# Reading an Antibody Interface on a KOW Domain

## The Surface Under the Binder

The target was a KOW domain-containing protein from Intramacronucleata. The binder covered a largely greasy surface: the N-terminal loop M1–M5, the strand residues I12 and L80–P82, the loop residue L14, and F138, L143 and F145 near the C-terminus. Polar and charged groups edged it, chiefly R9, N78, H79 and R84.

Target sequence: MGKIMKPGRVVILLAGRHAGKKAIIVRQHDDGKKDKKFAHALVAGIERNPLKVTGRMSQKKIARRSKVKPFVKLVNYNHLMPTRYLVATEIDLKTSVSEDKLANKESRKQMKREVRKLFEEKYNNPAPKSDKTNHVGFFFKKLRF

The binder was an antibody Fv, a VH and a VL domain, each numbered sequentially along the chain shown.

Starting VH and VL: VH: EVQLVESGGGLIQPGGSLRLSCAASGLTFSSNFMHWVRQAPGKGLEWVSVLHPNGRTRYADSVKGRFTISRNNSKNTLYLQMNSLRAEDTAIYYCARLHMGSLDSWGQGTLVTVSS VL: DIQMTQSPSSVSASVGDRVTITCRASQGDINFLAWYQQKPGKAPQLLIYAVDYRPSGVPPRFSGSGSGTDFTLTITSLQPEDFASYYCQQASLLLLITFGGGTKVEIK

Structure prediction before any mutation:
Amino acid sequence: MGKIMKPGRVVILLAGRHAGKKAIIVRQHDDGKKDKKFAHALVAGIERNPLKVTGRMSQKKIARRSKVKPFVKLVNYNHLMPTRYLVATEIDLKTSVSEDKLANKESRKQMKREVRKLFEEKYNNPAPKSDKTNHVGFFFKKLRF
Amino acid sequence: EVQLVESGGGLIQPGGSLRLSCAASGLTFSSNFMHWVRQAPGKGLEWVSVLHPNGRTRYADSVKGRFTISRNNSKNTLYLQMNSLRAEDTAIYYCARLHMGSLDSWGQGTLVTVSS
Amino acid sequence: DIQMTQSPSSVSASVGDRVTITCRASQGDINFLAWYQQKPGKAPQLLIYAVDYRPSGVPPRFSGSGSGTDFTLTITSLQPEDFASYYCQQASLLLLITFGGGTKVEIK
């Protein structure tokens, strides 16, 4: 029986500045750490979703409106709701996102740029087929609470 | 280790009021979703109310306008104020903590009997 | 609100039997389903969460399955201590929760 909180799990934040936003678990700490003794996870998510685009728009306008604003942070499990959606193979954040990059303003900026690039690539080039529900599509869809 | 202990149940006449308490240890309310769930004698479980970490509340239709969920963070105590009580409110009342989409910690319950 | 229809309402079985309990959701927009065990005179206890995940300390003879609107709790070798009532609980993406009507399992 596998763990529900694992890399690639789509979660919804339940509190704080990003309440209602979706994120992907990058790394879980089920037992916590010595400086954070509660269960928590490193997550990367979407702070601002892409805007809608139409066929009448120019390629420049479409590119601008397809931008994603990401966030990366550590979140207490109590402030995460897991979803049934798992995107581990489609969106791999292991090389771009790590906790040590959160400690420094410049490394954090660089990490967010890499995450934005990856999210925008997956948003703009969706996988054509899946046997199951559109897990990547759910991640980019705006939820209304 | 999370522990929840309810108190304040008893016998009350219809139309009366009663306030239930749930003393918590091993958690803080600003980080947890807290629920009240009740069970009438011989019946199933019925959700009553939720208090969000941010203070938002929701209620079952059967108690809306009559019951109020609240907390005192410094005492680490959850409350259920029950007004205009009816016979059908007779039940054991449990407080419970939502964790990862399920109620993983429950108190022992406190009995409320509404009878003439 | 999403209604949960749980069946059967009761079952009488022998030690060692396989017991199956089902829950059906009235709508397919639930996120996860949990199962609870309640022994007489005691508070409910979480048995299965997120459809098929077993918390630490829950015996492996308990398993959950299902998707969409149809969900199942299975006890593969019923033991005397499994005499209890069982409830399903749905959670939606909007954090609404609803319980099924319950199933009483009686050991012969």
């Amino acid at each position: 029986m596998g763990k529900i909180m694992k890399p690639g799990r789509v979660v919804i934040l339940l509190a704080g500045r990003h309440a209602g936003k979706k994120a992907i678990i990058v790394r879980q700490h089920d037992d916590g750490k010595k400086d954070k003794k509660f269960a928590h996870a490193l997550v990367a998510g979407i702070e601002r979703n892409p805007l809608k685009v139409t066929g009448r728009m120019s390629q420049k306008k479409i590119a601008r409106r397809s931008k994603v604003k990401p966030f990366v942070k550590l979140v207490n499990y109590n402030h995460l709701m897991p979803t049934r959606y798992l995107v581990a193979t489609e969106i791999d954040l292991k090389t771009s996102v790590s906790e040590d990059k959160l400690a420094n303003k410049e490394s954090r900026k660089q990490m967010k740029r890499e995450v934005r690039k990856l999210f925008e690539e997956k948003y703009n080039n969706p996988a054509p087929k899946s046997d199951k529900t559109n897990h990547v599509g759910f991640f980019f869809k705006k939820l209304r609470f | 280790e999370v522990q929840l202990v309810e108190s304040g149940g008893g016998l009350i006449q219809p139309g009366g009021s009663l306030r239930l308490s749930c003393a918590a240890s091993g958690l803080t309310f600003s980080s947890n979703f807290m629920h009240w769930v009740r069970q009438a004698p011989g019946k199933g479980l019925e959700w009553v109310s939720v208090l969000h970490p941010n203070g938002r509340t929701r209620y079952a239709d059967s108690v809306k306008g009559r019951f109020t969920i609240s907390r005192n963070n410094s005492k680490n105590t959850l409350y259920l104020q029950m007004n205009s009580l009816r016979a059908e409110d007779t039940a054991i009342y449990y407080c419970a903590r939502l964790h990862m989409g399920s109620l993983d910690s429950w108190g022992q319950g406190t009995l409320v009997t509404v009878s003439s | 609100d999403i209604q949960m229809t749980q069946s059967p309402s009761s079952v009488s079985a022998s030690v060692g039997d396989r017991v199956t309990i089902t829950c059906r959701a009235s709508q397919g927009d639930i996120n996860f389903l949990a199962w609870y065990q309640q022994k007489p005179g005691k508070a409910p206890q979480l048995l299965i969460y997120a459809v098929d995940y077993r918390p630490s300390g829950v015996p492996p003879r308990f398993s959950g399955s299902g998707s969409g609107t149809d969900f199942t709790l299975t006890i593969t070798s019923l033991q005397p201590e499994d005499f209890a009532s069982y409830y399903c609980q749905q959670a939606s993406l909007l954090l609404l929760i609803t319980f099924g009507g319950g199933t009483k399992v009686e050991i012969k």

The structures were computed, and every verdict on binding below came from computed interface scores, not from experiments. Each variant was built on the incumbent, the best design so far, and compared with it.

## The F138 and F145 Patch

VH F33M + R97H + VL S92W — predicted call: no difference. The incumbent stayed. In CDR-H1, F33 had packed on target L14, while M33 only grazed it. H97 lost R97's light touch on N78. In CDR-L3, W92 gained F138, but neighbouring L93 let go of T83 and F138, and L95 of M81. The large new ring probably took over surface that its neighbours had been using.

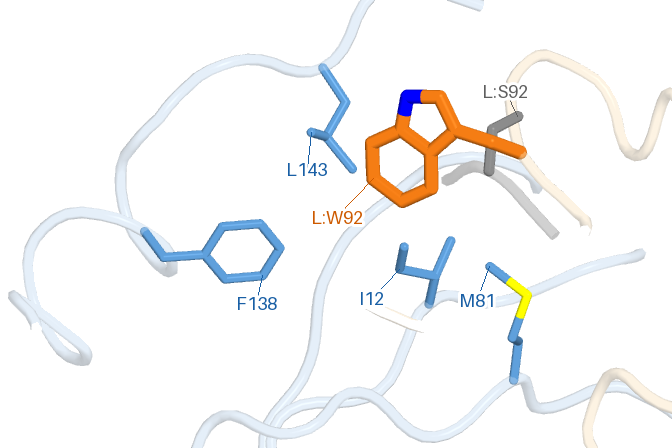
VL S92W near target I12, M81, F138 and L143, with the old side chain gray, the new one orange, the target residues blue, and the old binder laid onto the new pose. Dashes in these pictures mark polar contacts in a single prediction; the text follows the consensus of the predictions, so the two can differ.

Our model suggested that VL I30E + A50N + D52W did not affect recognition of the target, so the incumbent was kept. I30, in CDR-L1, had held R84 through its backbone; E30 lay against F138 instead. In CDR-L2, N50 packed on I4 and W52 on R84. Meanwhile N31 lost its hydrogen bonds to the backbones of P82 and R84. The new packing plausibly offset those lost bonds.

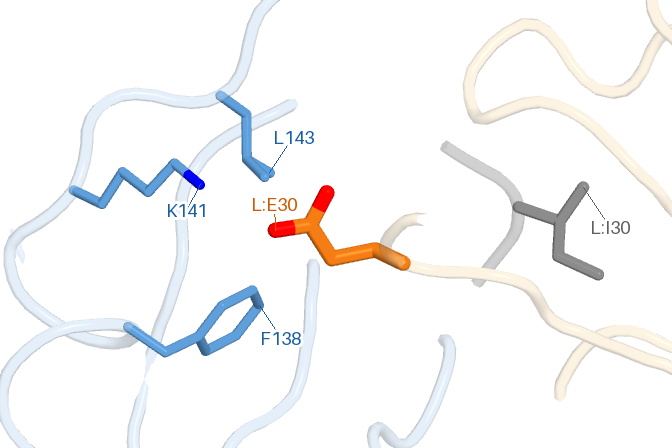
VL I30E near target F138, K141 and L143, with the old binder laid onto the new pose.

Basically, VH F33Y + VL R54K + L94F pushed predicted binding nowhere, and the incumbent held. Y33 still packed on L14, and K54 kept only R54's faint touch on M1. In CDR-L3, F94 packed on F145, where L94 had made light contact. One aromatic ring against another is reasonable chemistry, but L94 may already have served this greasy spot well enough.

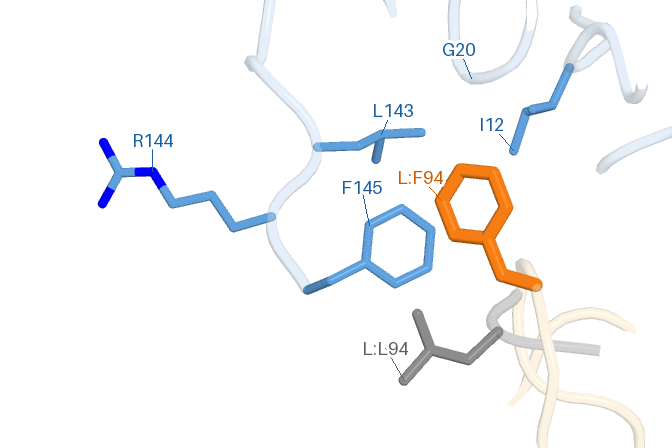
VL L94F near target I12, G20, L143, R144 and F145.

With VH S31L + VL L93F + L94M, the binder may well have bound the target just as before, by prediction. Nothing was carried forward. L31 gained a hydrogen bond from its backbone to H79. F93 kept T83 and F138 and added I12, while M94 packed on R144 and F145. The extra contacts brought no predicted gain, and the contacts do not show why.

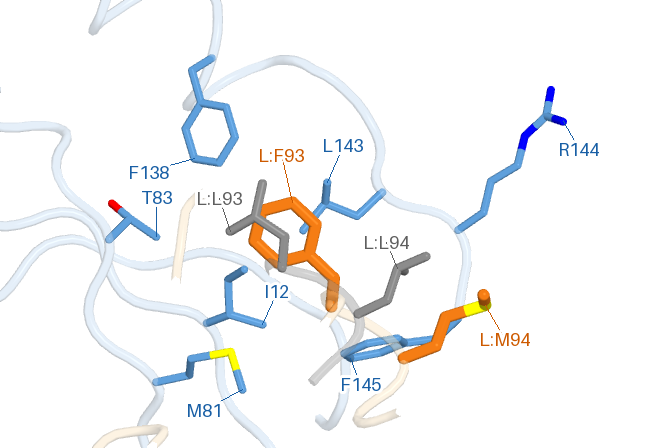
VL L93F and L94M near target I12, M81, T83, F138, L143, R144 and F145.

## From H79 Across to P82

Here's what VH S31D + VL A91V did to this binder: it raised predicted affinity. Both changes entered the new incumbent. D31, in CDR-H1, touched N78 and H79 as lightly as S31 had. In CDR-L3, A91 had made no steady contact, whereas V91 packed on M81. The larger greasy side chain may have helped there, but the two changes were not tested apart.

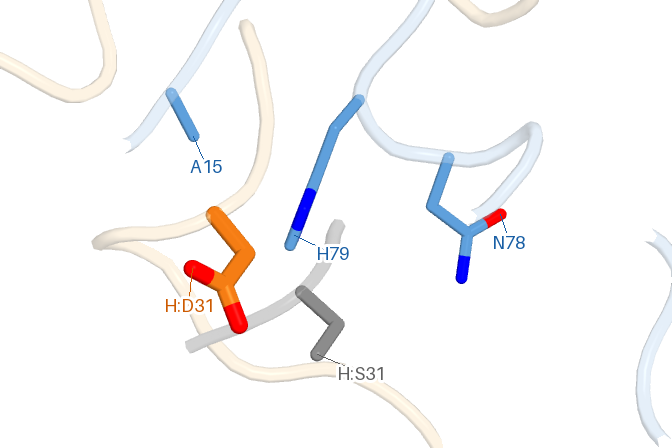
VH S31D near target A15, N78 and H79.

VH M100L + VL N31K — predicted call: no difference. The incumbent remained. L100, in CDR-H3, still packed on M5 and P82 and added Y77. K31 packed on F138 but gave up N31's side-chain hydrogen bonds to the backbones of P82 and R84. The pose shifted as well: VH R97 gained a hydrogen bond to N78, while VL F32 lost I4 and P82. Gains and losses probably balanced.

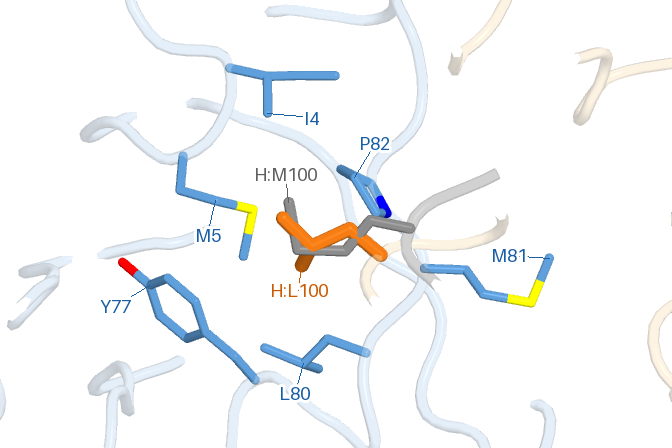
VH M100L near target I4, M5, Y77, L80, M81 and P82.

Our model suggested that VL D29S + F32G + I97F enhanced recognition of the target, and all three changes joined the incumbent. On paper this was surprising. F32, in CDR-L1, had packed on I4, P82, T83 and R84, and G32 touched none of them. S29 lost a faint contact with R84, and F97 did not reach the target. Elsewhere, VH D31 gained a backbone hydrogen bond to H79, and VH F33 packed on A15 and H79. The contacts do not settle why the prediction improved.

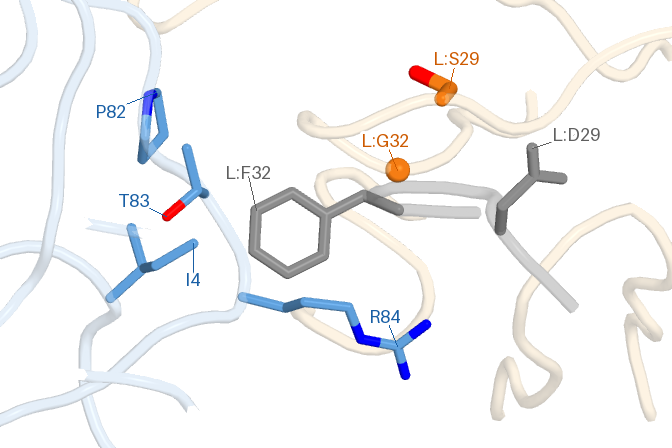
VL F32G and D29S near target I4, P82, T83 and R84.

## The N-Terminal Loop and R9

Basically, VH L98V + M100F + VL Y53H pushed predicted binding downward, and the incumbent was retained. F100 kept M5, Y77 and P82 and added I4. But Y53, in CDR-L2, had packed on M1 and I4 and hydrogen-bonded to R9; H53 kept only I4. VH H99 also lost Y77, and D31 its bond to H79. The added packing apparently did not repay these losses, though no single change can be blamed.

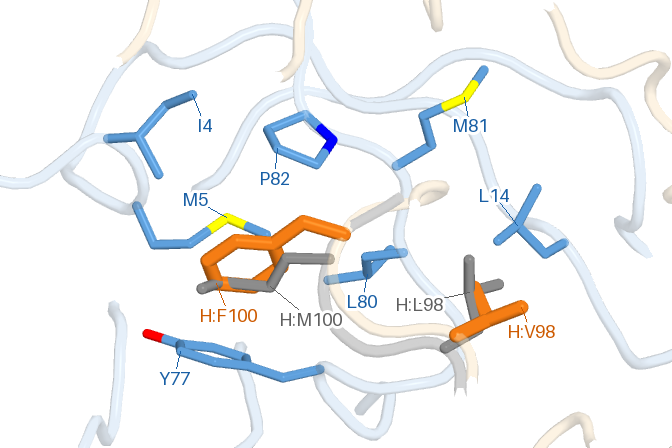
VH M100F and L98V near target I4, M5, L14, Y77, L80, M81 and P82.

With VL V51A + R54L, the binder may well have bound the target just as before, by prediction, and the incumbent was unchanged. L54 packed on M1, which R54 had only brushed. A51 lost V51's slight touch on R84, and the backbone of VL G66 lost its hydrogen bond to R84. A small greasy gain probably offset a small polar loss.

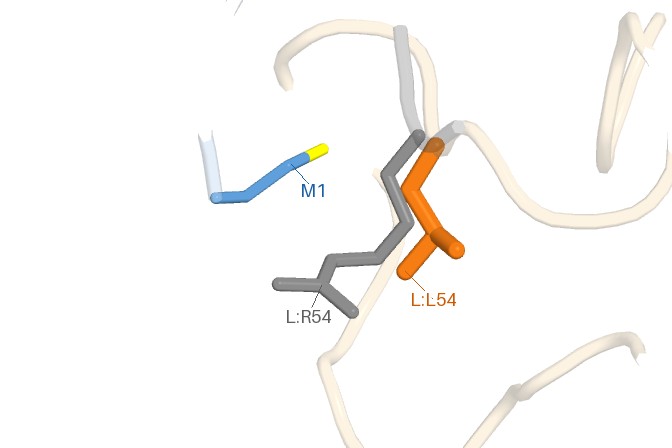
VL R54L near target M1.

Here's what VH G101V + VL Y53W did to this binder: it lowered predicted affinity by a wide margin. The incumbent was kept. V101, in CDR-H3, packed on M81 and P82, where G101 had barely made contact. Yet neighbouring M100 lost P82 and H99 lost Y77. W53 packed on M1, K3 and I4 without Y53's hydrogen bond to R9. A side chain at 101 may have displaced its neighbours, but Y53W changed at the same time.

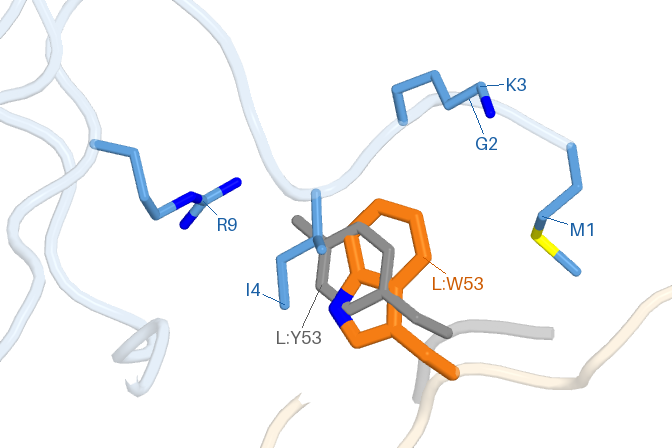
VL Y53W near target M1, G2, K3, I4 and R9.

## The N78 Corner

VH D31E + L98R + VL V51I — predicted call: no difference. None of the changes was kept. E31 held D31's backbone hydrogen bonds to N78 and H79, and its side chain added one to N76. R98 packed on L14, and I51 touched R84 as faintly as V51 had. Aspartate and glutamate carry the same charge, which may be why the swap was tolerated.

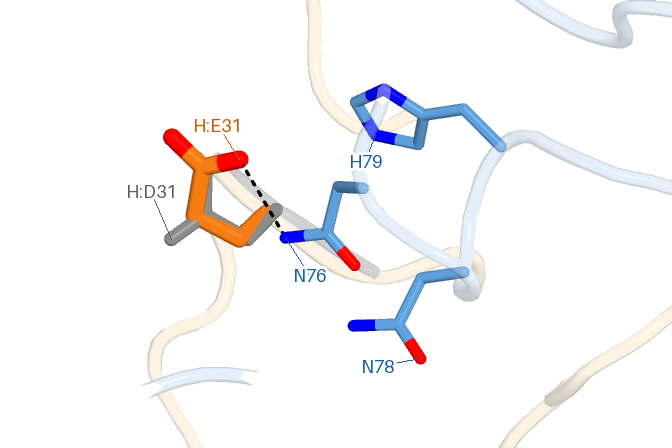
VH D31E near target N76, N78 and H79.

Our model suggested that VH N32L + G101Y + VL I30V strongly hindered recognition of the target, so the incumbent stayed in place. Y101 packed on I4, M81 and P82 and hydrogen-bonded to P82's backbone. Against that, L32 lost N32's hydrogen bond to N78, D31 lost its backbone bonds to N78 and H79, and V30 lost F138. The pose shifted too. Leucine's side chain cannot form the bond that asparagine made, which probably contributed.

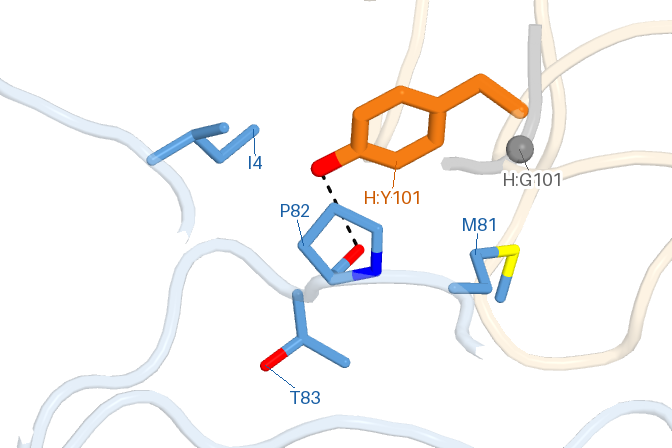
VH G101Y near target I4, M81, P82 and T83.

Basically, VH F33Y + VL D52G + Y53R pushed predicted binding steeply downward, and the incumbent survived. Y33 packed on L14 and hydrogen-bonded to its backbone but lost A15 and H79. G52 lost D52's faint touch on M1. R53 kept M1 and I4 and reached the backbone of G2, but it sat close to R9. Two positive charges side by side repel, a likely part of the cost.

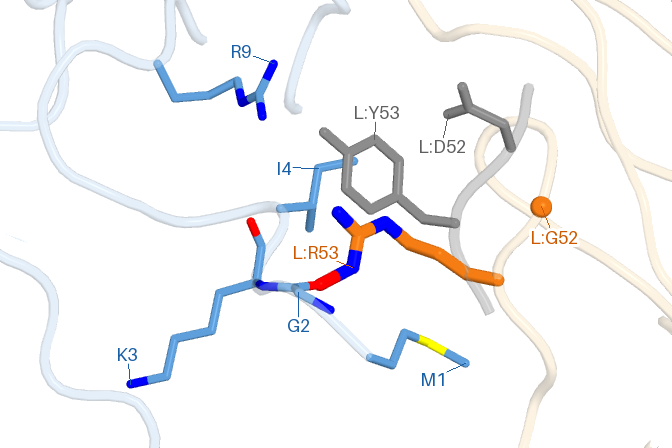
VL Y53R and D52G near target M1, G2, K3, I4 and R9.

With VH N32S + VL Y53I + L93I, the binder may well have bound the target less avidly, by prediction, and the incumbent stood. S32 only brushed N78, where N32 had hydrogen-bonded. I53 kept I4 but lost M1 and R9. In CDR-L3, I93 exchanged I12 for L14 and G20 while holding F145. The lost polar contacts probably mattered, though their shares cannot be separated.

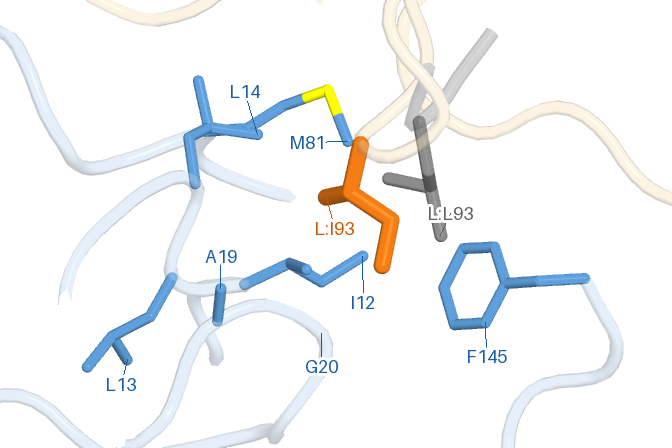
VL L93I near target I12, L13, L14, A19, G20, M81 and F145.

## CDR-H3 Against Y77, with CDR-L1 and CDR-L3

Here's what VH R97K + VL Y53Q + L93V did to this binder: it kept predicted affinity unchanged, and the incumbent too. K97 lost R97's hydrogen bond to N78. Q53 kept I4 but gave up M1 and R9. V93 still packed on I12 and F145, as L93 had. Losing the R9 bond therefore did not always carry a predicted penalty, and the contacts do not explain why this variant escaped one.

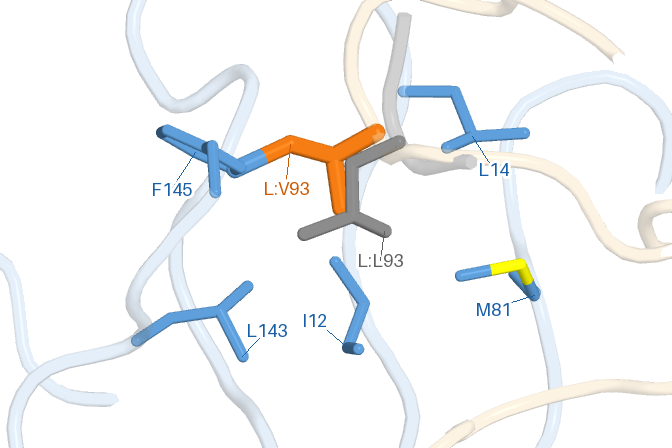
VL L93V near target I12, L14, M81, L143 and F145.

VH H99Y + VL I30M — predicted call: no difference. The incumbent was not replaced. Y99 stayed packed on Y77 but lost H99's hydrogen bond to N78. M30 kept F138, added L143 and formed a backbone-to-backbone hydrogen bond with R84. The longer greasy side chain on VL may have made up for the polar loss on VH.

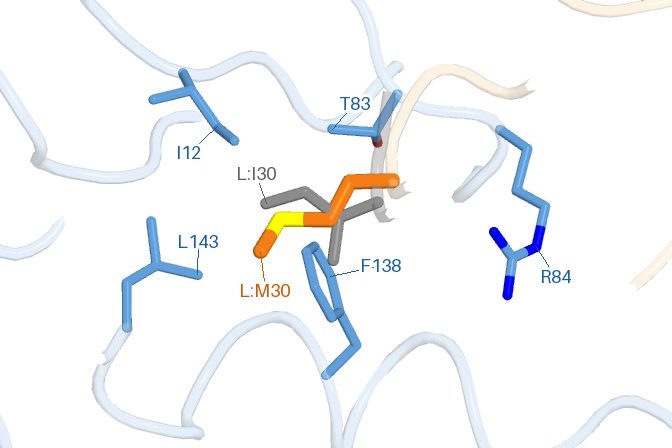
VL I30M near target I12, T83, R84, F138 and L143.

Our model suggested that VH P53V + H99L + M100L enhanced recognition of the target, and all three changes were carried into the incumbent. V53, in CDR-H2, only grazed H79, on which P53 had packed. L99 gave up the hydrogen bond to N78 but packed on both N78 and Y77, and L100 kept M5, Y77 and P82. VL Y49 also gained a hydrogen bond to the backbone of M1. Leucines probably suited this greasy strip, but the three changes were not separated.

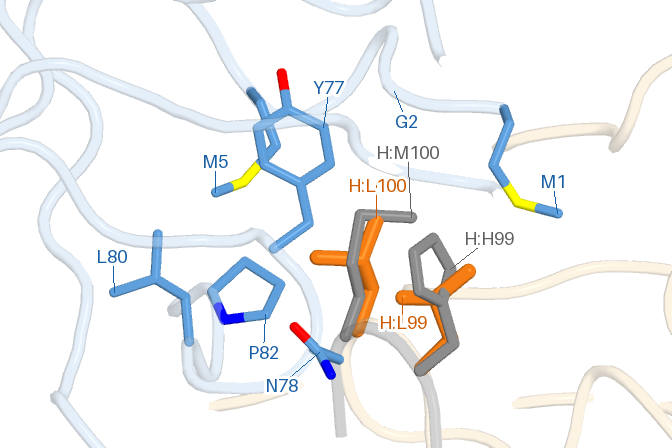
VH M100L and H99L near target M1, G2, M5, Y77, N78, L80 and P82.

That variant was the overall best, predicted to bind far better than the starting design. It carried VH S31D + P53V + H99L + M100L and VL D29S + F32G + A91V + I97F.

Final VH and VL: VH: EVQLVESGGGLIQPGGSLRLSCAASGLTFSDNFMHWVRQAPGKGLEWVSVLHVNGRTRYADSVKGRFTISRNNSKNTLYLQMNSLRAEDTAIYYCARLLLGSLDSWGQGTLVTVSS VL: DIQMTQSPSSVSASVGDRVTITCRASQGSINGLAWYQQKPGKAPQLLIYAVDYRPSGVPPRFSGSGSGTDFTLTITSLQPEDFASYYCQQVSLLLLFTFGGGTKVEIK

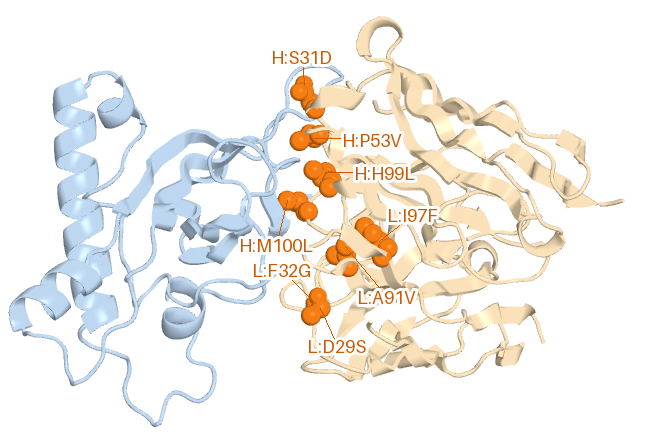
The whole final complex, with the target pale blue, the binder pale orange, and the side chains that differ from the start shown as orange spheres.

## What This Target Wants from a Binder

The predictions favored a greasy centre with a few well-placed polar contacts at its edge.

On VH, they favored N32, whose side chain bonded to N78; leucine and serine there appeared only in variants that fell behind. An acid at 31 looked suitable, with aspartate and glutamate ranking alike. Position 33 called for a greasy or aromatic side chain over L14. Leucines at 99 and 100 suited Y77, M5 and P82. Position 101 is best left as glycine: valine and tyrosine both came with large predicted losses, though always beside other changes.

On VL, Y53 was the safest choice near I4 and R9. Glutamine was tolerated in one combination, while histidine, isoleucine, tryptophan and arginine all sat in losing ones. Arginine is the clearest to avoid, because it adds positive charge beside R9. V91 against M81, and greasy side chains at 30, 93 and 94 against I12, F138 and F145, fit the surface, although exchanging one greasy residue for another there rarely showed a benefit. G32 came with a predicted gain that remains unexplained.

The broader lesson is that added contacts did not guarantee a better prediction. What a change displaced mattered as well.